Student: The target is a DUF3365 domain-containing protein from a Gammaproteobacteria bacterium, and the binder is a nanobody, numbered sequentially along its chain.

Target: MSLKRAAQLAGIAAILALSGTASAADDPRLLESRSITKFLGSRLQADLKEAISTGGPVAAINVCKDAAPHIAAELSRMSGAKVSRTSLRFRNPRNAPEAWQAVILEEFDARLKSAESTASLEHFEVAADSSARFMKAIPTGPVCLVCHGSDLAPEVRAVLDEHYPYDRARGYELGEIRGAFSINWPAPVED

Starting nanobody: QVQLQESGGGLVQAGGSLRLSCAASGSISSFNSAGWYRQAPGKEREFVATIKSNGSTLYADSVKGRFTISRDNAKNTVYLQMNSLKPEDTAVYYCAVSRIFLALLEEEYDYWGQGTQVTVSS

Here is the predicted structure of the unmutated complex.
Amino acid sequence: MSLKRAAQLAGIAAILALSGTASAADDPRLLESRSITKFLGSRLQADLKEAISTGGPVAAINVCKDAAPHIAAELSRMSGAKVSRTSLRFRNPRNAPEAWQAVILEEFDARLKSAESTASLEHFEVAADSSARFMKAIPTGPVCLVCHGSDLAPEVRAVLDEHYPYDRARGYELGEIRGAFSINWPAPVED
Amino acid sequence: QVQLQESGGGLVQAGGSLRLSCAASGSISSFNSAGWYRQAPGKEREFVATIKSNGSTLYADSVKGRFTISRDNAKNTVYLQMNSLKPEDTAVYYCAVSRIFLALLEEEYDYWGQGTQVTVSS
């Protein structure tokens, strides 16, 4: 009588113990991803505004060409993740999306069409191997139109045509998703 | 609760060096990020440098190559070595610490020092 009861209680306890896994919302890499993307976005926007004010719209191209990849590389080294930018309509071929990034970028476009706030368009997932992926949409703001709008100044167009002959990143309108910040997190190491 | 106190500020000629210290009232080993910010008169407080518990660092572009952040957990102290100082470096310098594994934004720092004045004359 006691042996059958003990086996049933042990089975129930084992089932309850297996159901206690933490959710993705509790993963500290989510908060770190938000911090990284906010810092990167704010610093890049400040650099772009400064460049435009001192050297005009052509100087803004150099910020995105040189400073933006440099800042992303520093944040990658600092965080231990791969920090990058990507877009379905990329100017720099290095920003072409991987298949998983393209799916999420298309989901961001669909959510935007459903009148969701662009400020909250993010995606975070934890894979079976405990690696994680994060993306944050980059909306087209007024400063973006200088290099990404429909009515580019002739000197901007000339520089873009010279450096980016396969450019796909023109004709954006305010509020469109220009691309996303993307972060690949490795699985946590045991410590 | 931790209190932070900066020291080592002062008046220095352009091209000179200063070393700022930030002494904590308690252990800083549990703070995963430590950083320095500065505020010039009439300007917003701005990022200078941050250091993680694993020794990784990040610097503002305006100070990179001239400033070095470090931490000594045994002494509960954070340092900022400032070389090749320029008049543009004149500001009140604040240290801060955070329990967040990677703190990059001003609002992510839990405790702040009172600040120390650095003045660089031309």

How does it sit?

Tutor: Every structure and effect on binding here is computed rather than measured. The nanobody lies against a helical face. Its F47, L58, L104 and L105 gather around target F39, while its K52, S56 and L102 meet target M78. Binder D61, K64 and E107 form salt bridges with target R43, E74 and K38, respectively. This design is the first parent, and any variant predicted to bind better replaces it.

Student: What happens to binding when the nanobody carries L105Y/E108Y?

Tutor: It probably deteriorates sharply. In CDR3, L105 packs against target K38 and F39, and E108 hydrogen-bonds to target S35. With the tyrosines, no reliable pose emerges. The rings may be too bulky, but neither can be blamed individually.

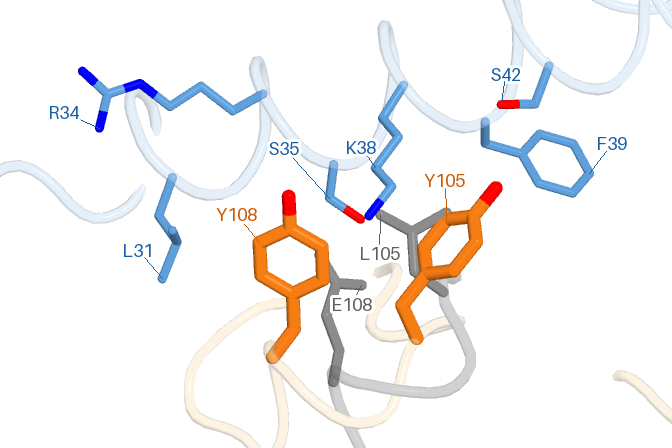
L105Y/E108Y near target S35, K38 and F39, with old side chains gray, new ones orange and target residues blue. Throughout, dashed lines are the polar contacts of just the one model drawn; only those that persist from model to model count as bonds in the text.

Student: Is T57F/L58V harmful or helpful to the complex?

Tutor: Very harmful, by prediction. In CDR2, T57 only grazes target M78, whereas L58 rests on target F39 and E74. The variant has no convincing placement, and this round cannot separate the swaps.

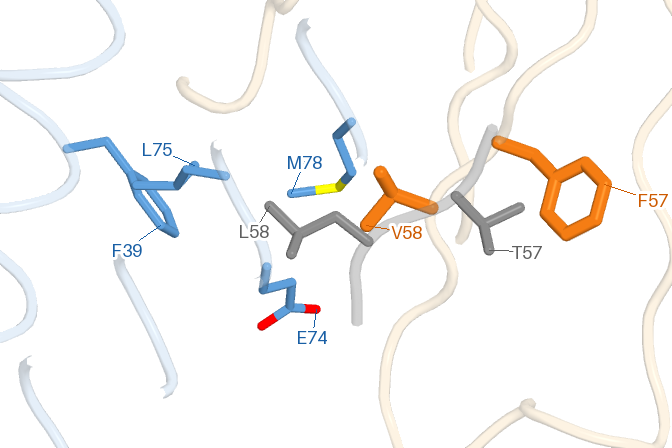
T57F/L58V beside target F39, E74, L75 and M78.

Student: Can L58F/L105F be regarded as beneficial for engaging the target?

Tutor: No, it is predicted to be strongly detrimental. Both leucines touch target F39. Phenylalanine is also hydrophobic, but larger and flat, and the docking becomes uncertain, suggesting that shape matters here.

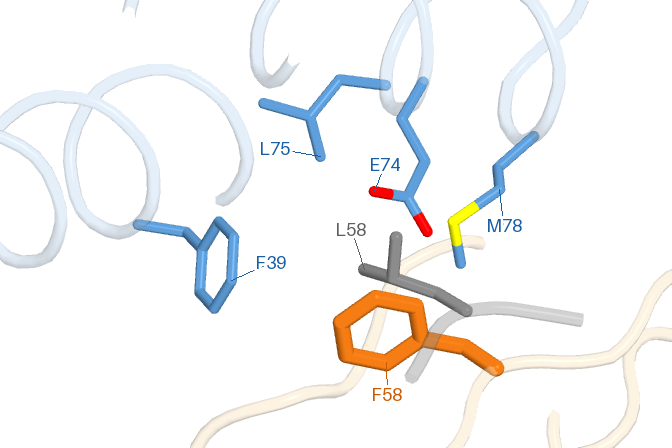
L58F beside target F39, E74, L75 and M78.

Student: What does I28L do to binding?

Tutor: Binding probably improves, so this becomes the parent. Neither side chain at this CDR1 position steadily touches the target. Elsewhere, binder T57 gains a backbone hydrogen bond to target R77, and binder F101 and L104 reach target S79 and L75. Binder D61 is no longer close to the like-charged target E74, though L102 loses packing on target E32 and I36. The effect seems indirect, and its cause is unclear.

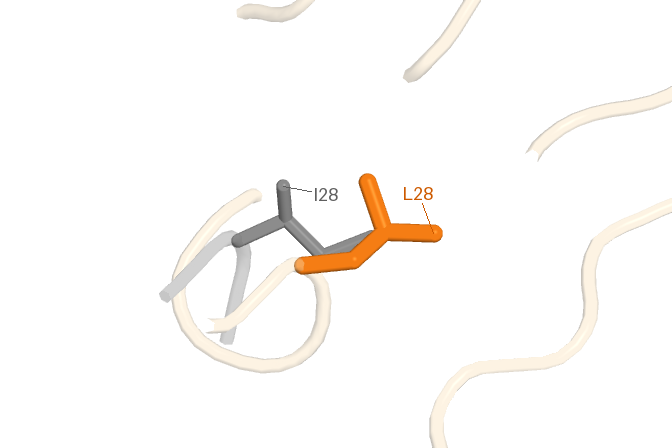
I28L, with no target residue near enough to draw.

Student: Does L105W harm or help?

Tutor: It is expected to harm binding greatly. The parent's leucine fits against target S35, K38 and F39, while tryptophan leaves no dependable pose. With this swap isolated, crowding is a reasonable inference.

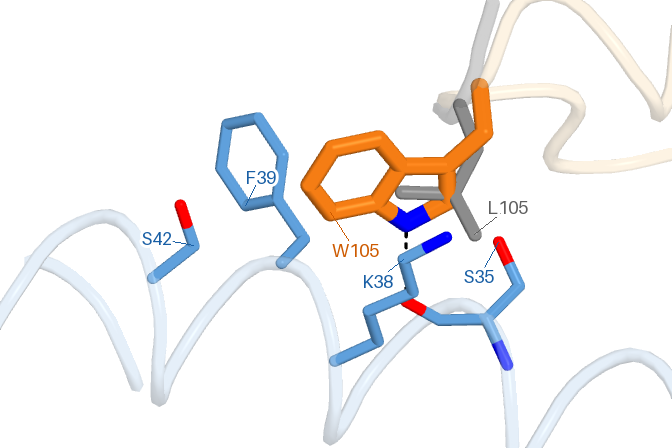
L105W near target S35, K38 and F39.

Student: Is L58V alone beneficial?

Tutor: No, the predicted loss is large. L58 now spans target F39, E74 and M78, and with valine the placement is uncertain. Being shorter and branched nearer the backbone, valine may fail to bridge them.

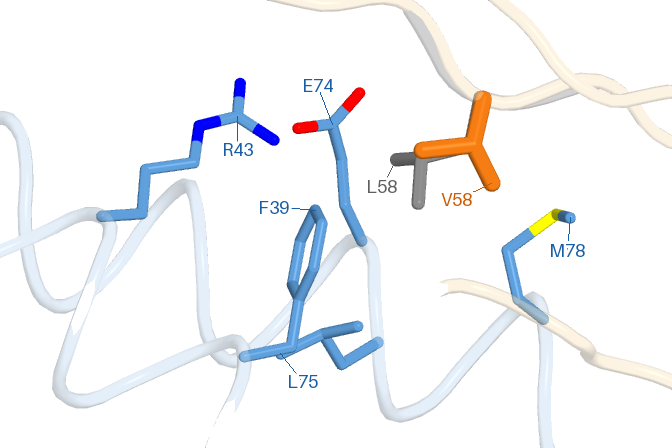
L58V laid onto the parent's pose, near target F39, E74 and M78.

Student: How does binding respond to K52W/S56I?

Tutor: It probably falls steeply. Both original CDR2 residues pack on target M78, and K52 hydrogen-bonds to its backbone. The variant docks differently, with W52 on target F39 and I56 on target S35, K38 and F39. These hydrophobic contacts apparently cannot replace the original arrangement.

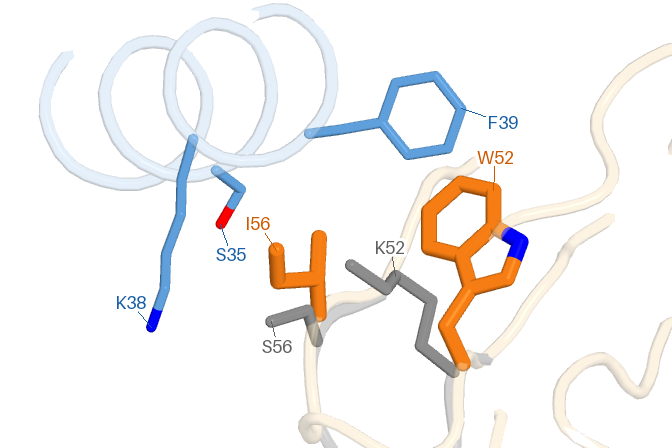
K52W/S56I near target S35, K38 and F39, with the old binder laid onto the new pose.

Student: Is L104I harmful or helpful?

Tutor: Very harmful in the prediction. CDR3's L104 nestles among target I36, F39 and L75, a hydrophobic patch. Isoleucine is the same size yet yields no trustworthy pose, so the position of the branch seems to matter.

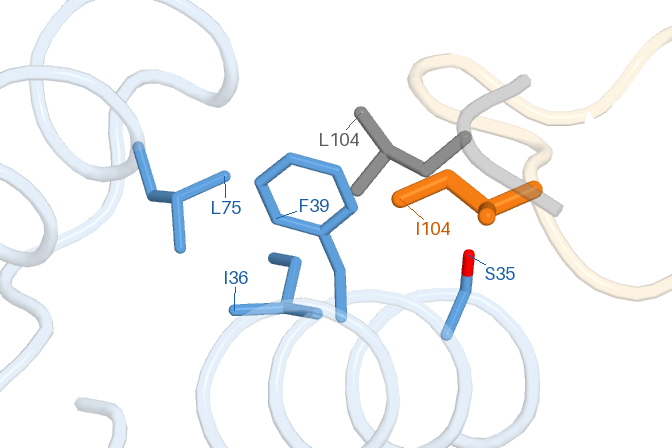
L104I among target I36, F39 and L75.

Student: Can L104G be considered beneficial?

Tutor: No, it is computed to be highly detrimental. The leucine's packing disappears and the pose shifts. G104 makes backbone hydrogen bonds to target S35 and K38, and binder I100 and F101 gain contacts with target E32, but L102 leaves target M78 and S79. The leucine plausibly holds the loop in register.

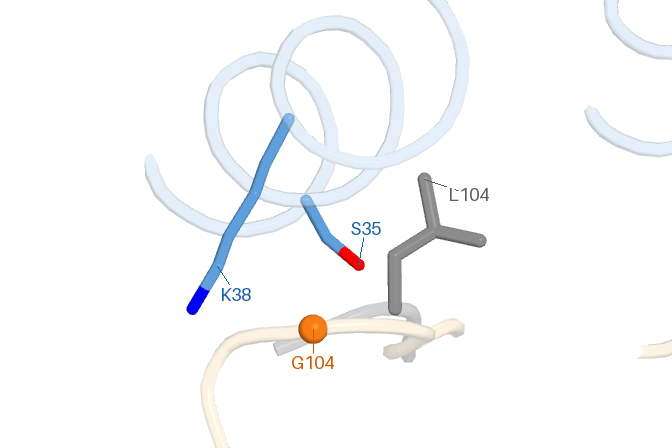
L104G near target S35 and K38, with the old binder laid onto the new pose.

Student: What happens to binding with I100R?

Tutor: It probably improves, and the swap joins I28L in the parent. This CDR3 isoleucine has no steady target contact. Arginine packs on target L31, hydrogen-bonds to its backbone and forms a salt bridge with target E32. Its reach and positive charge seem to outweigh losing binder T57's bond to target R77.

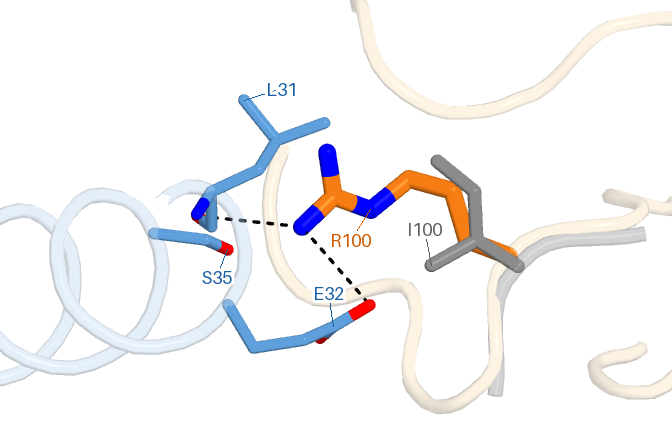
I100R near target L31, E32 and S35.

Student: Does L102V harm or help the complex?

Tutor: The prediction is serious harm. CDR3's L102 lies against target M78 and S79, whereas valine packs on target E32 instead. Binder L104 trades target L75 for M78, and R100 loses its salt bridge. Shortening one side chain appears to unsettle its neighbors.

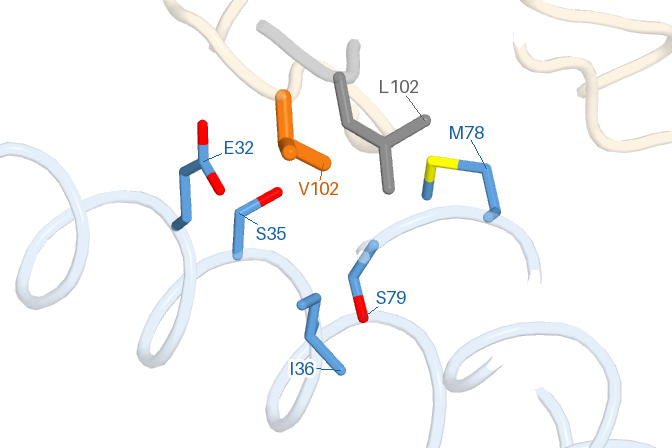
L102V near target E32, M78 and S79.

Student: Is L104W beneficial for engagement?

Tutor: No, it is expected to be severely detrimental. Leucine's fit against target I36, F39 and L75 gives way to uncertain docking. Larger, smaller and differently branched replacements all fail, which suggests a close match to leucine's shape.

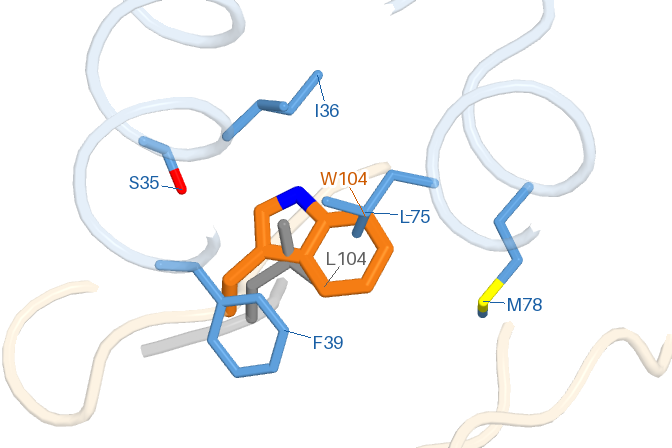
L104W among target I36, F39, L75 and M78.

Student: What becomes of binding with R100L?

Tutor: It probably deteriorates. Arginine's contacts with target L31 and E32 vanish, leucine makes no lasting ones, and binder F101 leaves target S79. As with isoleucine, a hydrophobic group seems to find no partner here.

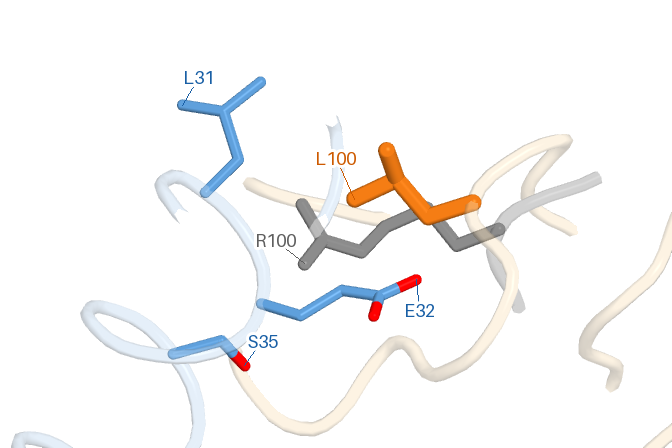
R100L near target L31, E32 and S35.

Student: Is L58F/E108D harmful or helpful?

Tutor: Harmful, as modelled. F58 keeps leucine's contacts with target F39, E74 and M78, D108 keeps the hydrogen bond to target S35, and binder T57 regains its bond to target R77. These contacts don't explain the decline.

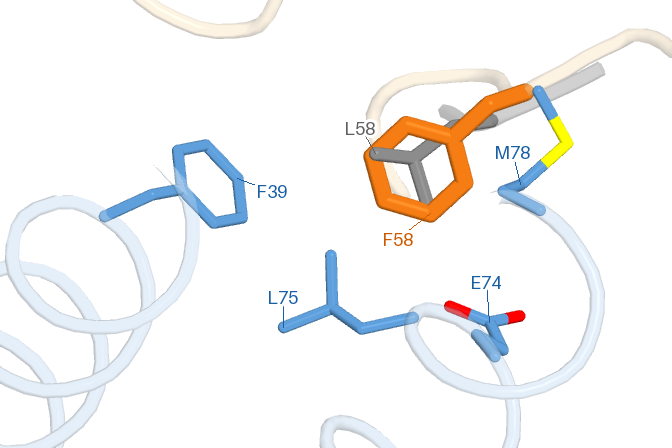
L58F against target F39, E74, L75 and M78.

Student: Can R100G be regarded as beneficial?

Tutor: No, the predicted drop is large, beyond that for leucine. Glycine gives up the contacts with target L31 and E32. Although binder L102 now packs on E32, it and F101 leave target S79, and K52 loses its bond to target M78. Added loop flexibility may compound the loss of charge.

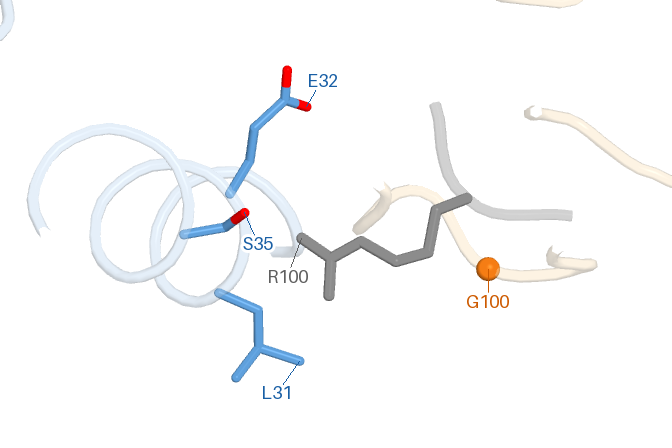
R100G near target L31, E32 and S35.

Student: What happens to binding with S56K/E108D?

Tutor: It probably improves, and both swaps enter the parent. K56 keeps serine's packing on target M78 and adds a hydrogen bond to the backbone of target R77, which suits its long, amine-tipped side chain. D108 retains the bond to target S35, and binder R100 gains one to that serine too. Neither swap is tested alone, so the credit belongs to the pair.

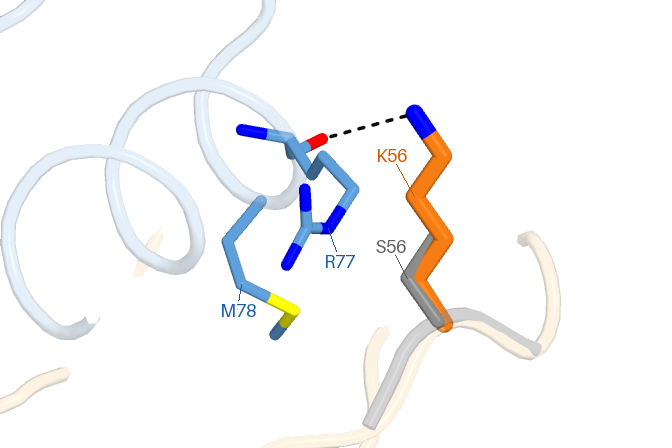
S56K beside target R77 and M78.

Student: Does N54D harm or help?

Tutor: Neither; it is predicted to be roughly neutral, and the parent stays. This CDR2 position has no steady target contact as asparagine or aspartate, so the new charge presumably has little to act on.

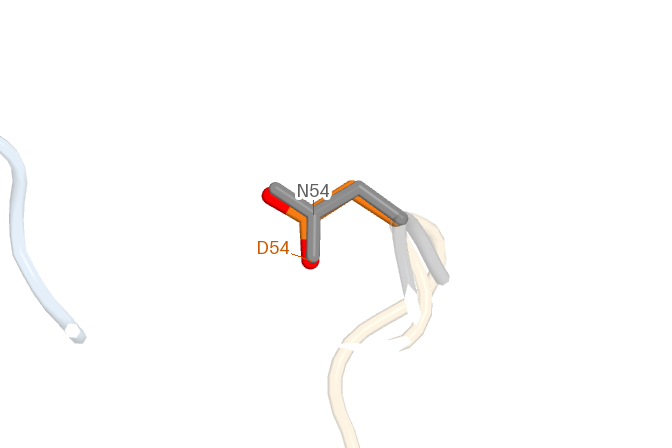
N54D, with no target residue near enough to draw.

Student: Which design comes out best overall?

Tutor: The one carrying I28L/S56K/I100R/E108D, with a confidently modelled interface and far better predicted binding than the start.

Final nanobody: QVQLQESGGGLVQAGGSLRLSCAASGSLSSFNSAGWYRQAPGKEREFVATIKSNGKTLYADSVKGRFTISRDNAKNTVYLQMNSLKPEDTAVYYCAVSRRFLALLEEDYDYWGQGTQVTVSS

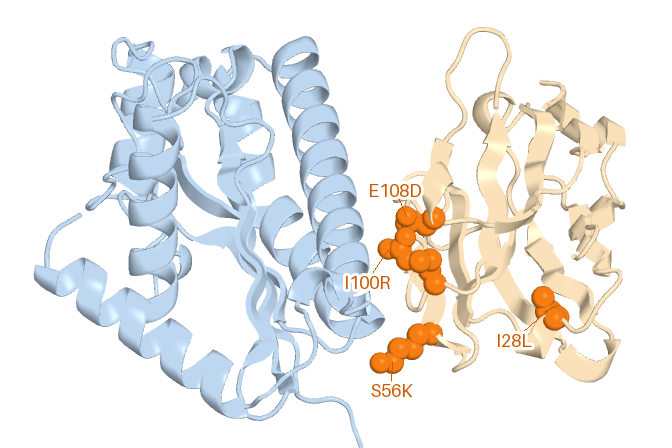
The whole final complex, with the target pale blue, the binder pale orange and side chains differing from the start as orange spheres.

Student: So what does this target want from a binder?

Tutor: The predictions favor a closely fitted hydrophobic center, with binder leucines at 58, 102, 104 and 105 covering target I36, F39, L75 and M78. Around it they favor long, positively charged side chains: binder R100 for target L31, E32 and S35, and binder K52 and K56 for the backbone at target M78 and R77, though the lysines are only tested in paired swaps.

Binder 108 reaches target S35 with either acidic residue. Binder F47 and F101 add packing, and D61 and E107 pair with target R43 and K38, but these go unvaried. Away from the interface, leucine is preferred to isoleucine at binder 28, and 54 tolerates aspartate.

The predictions argue against shortening or rebranching the central leucines, replacing them with aromatic rings, or trading R100 for a nonpolar residue.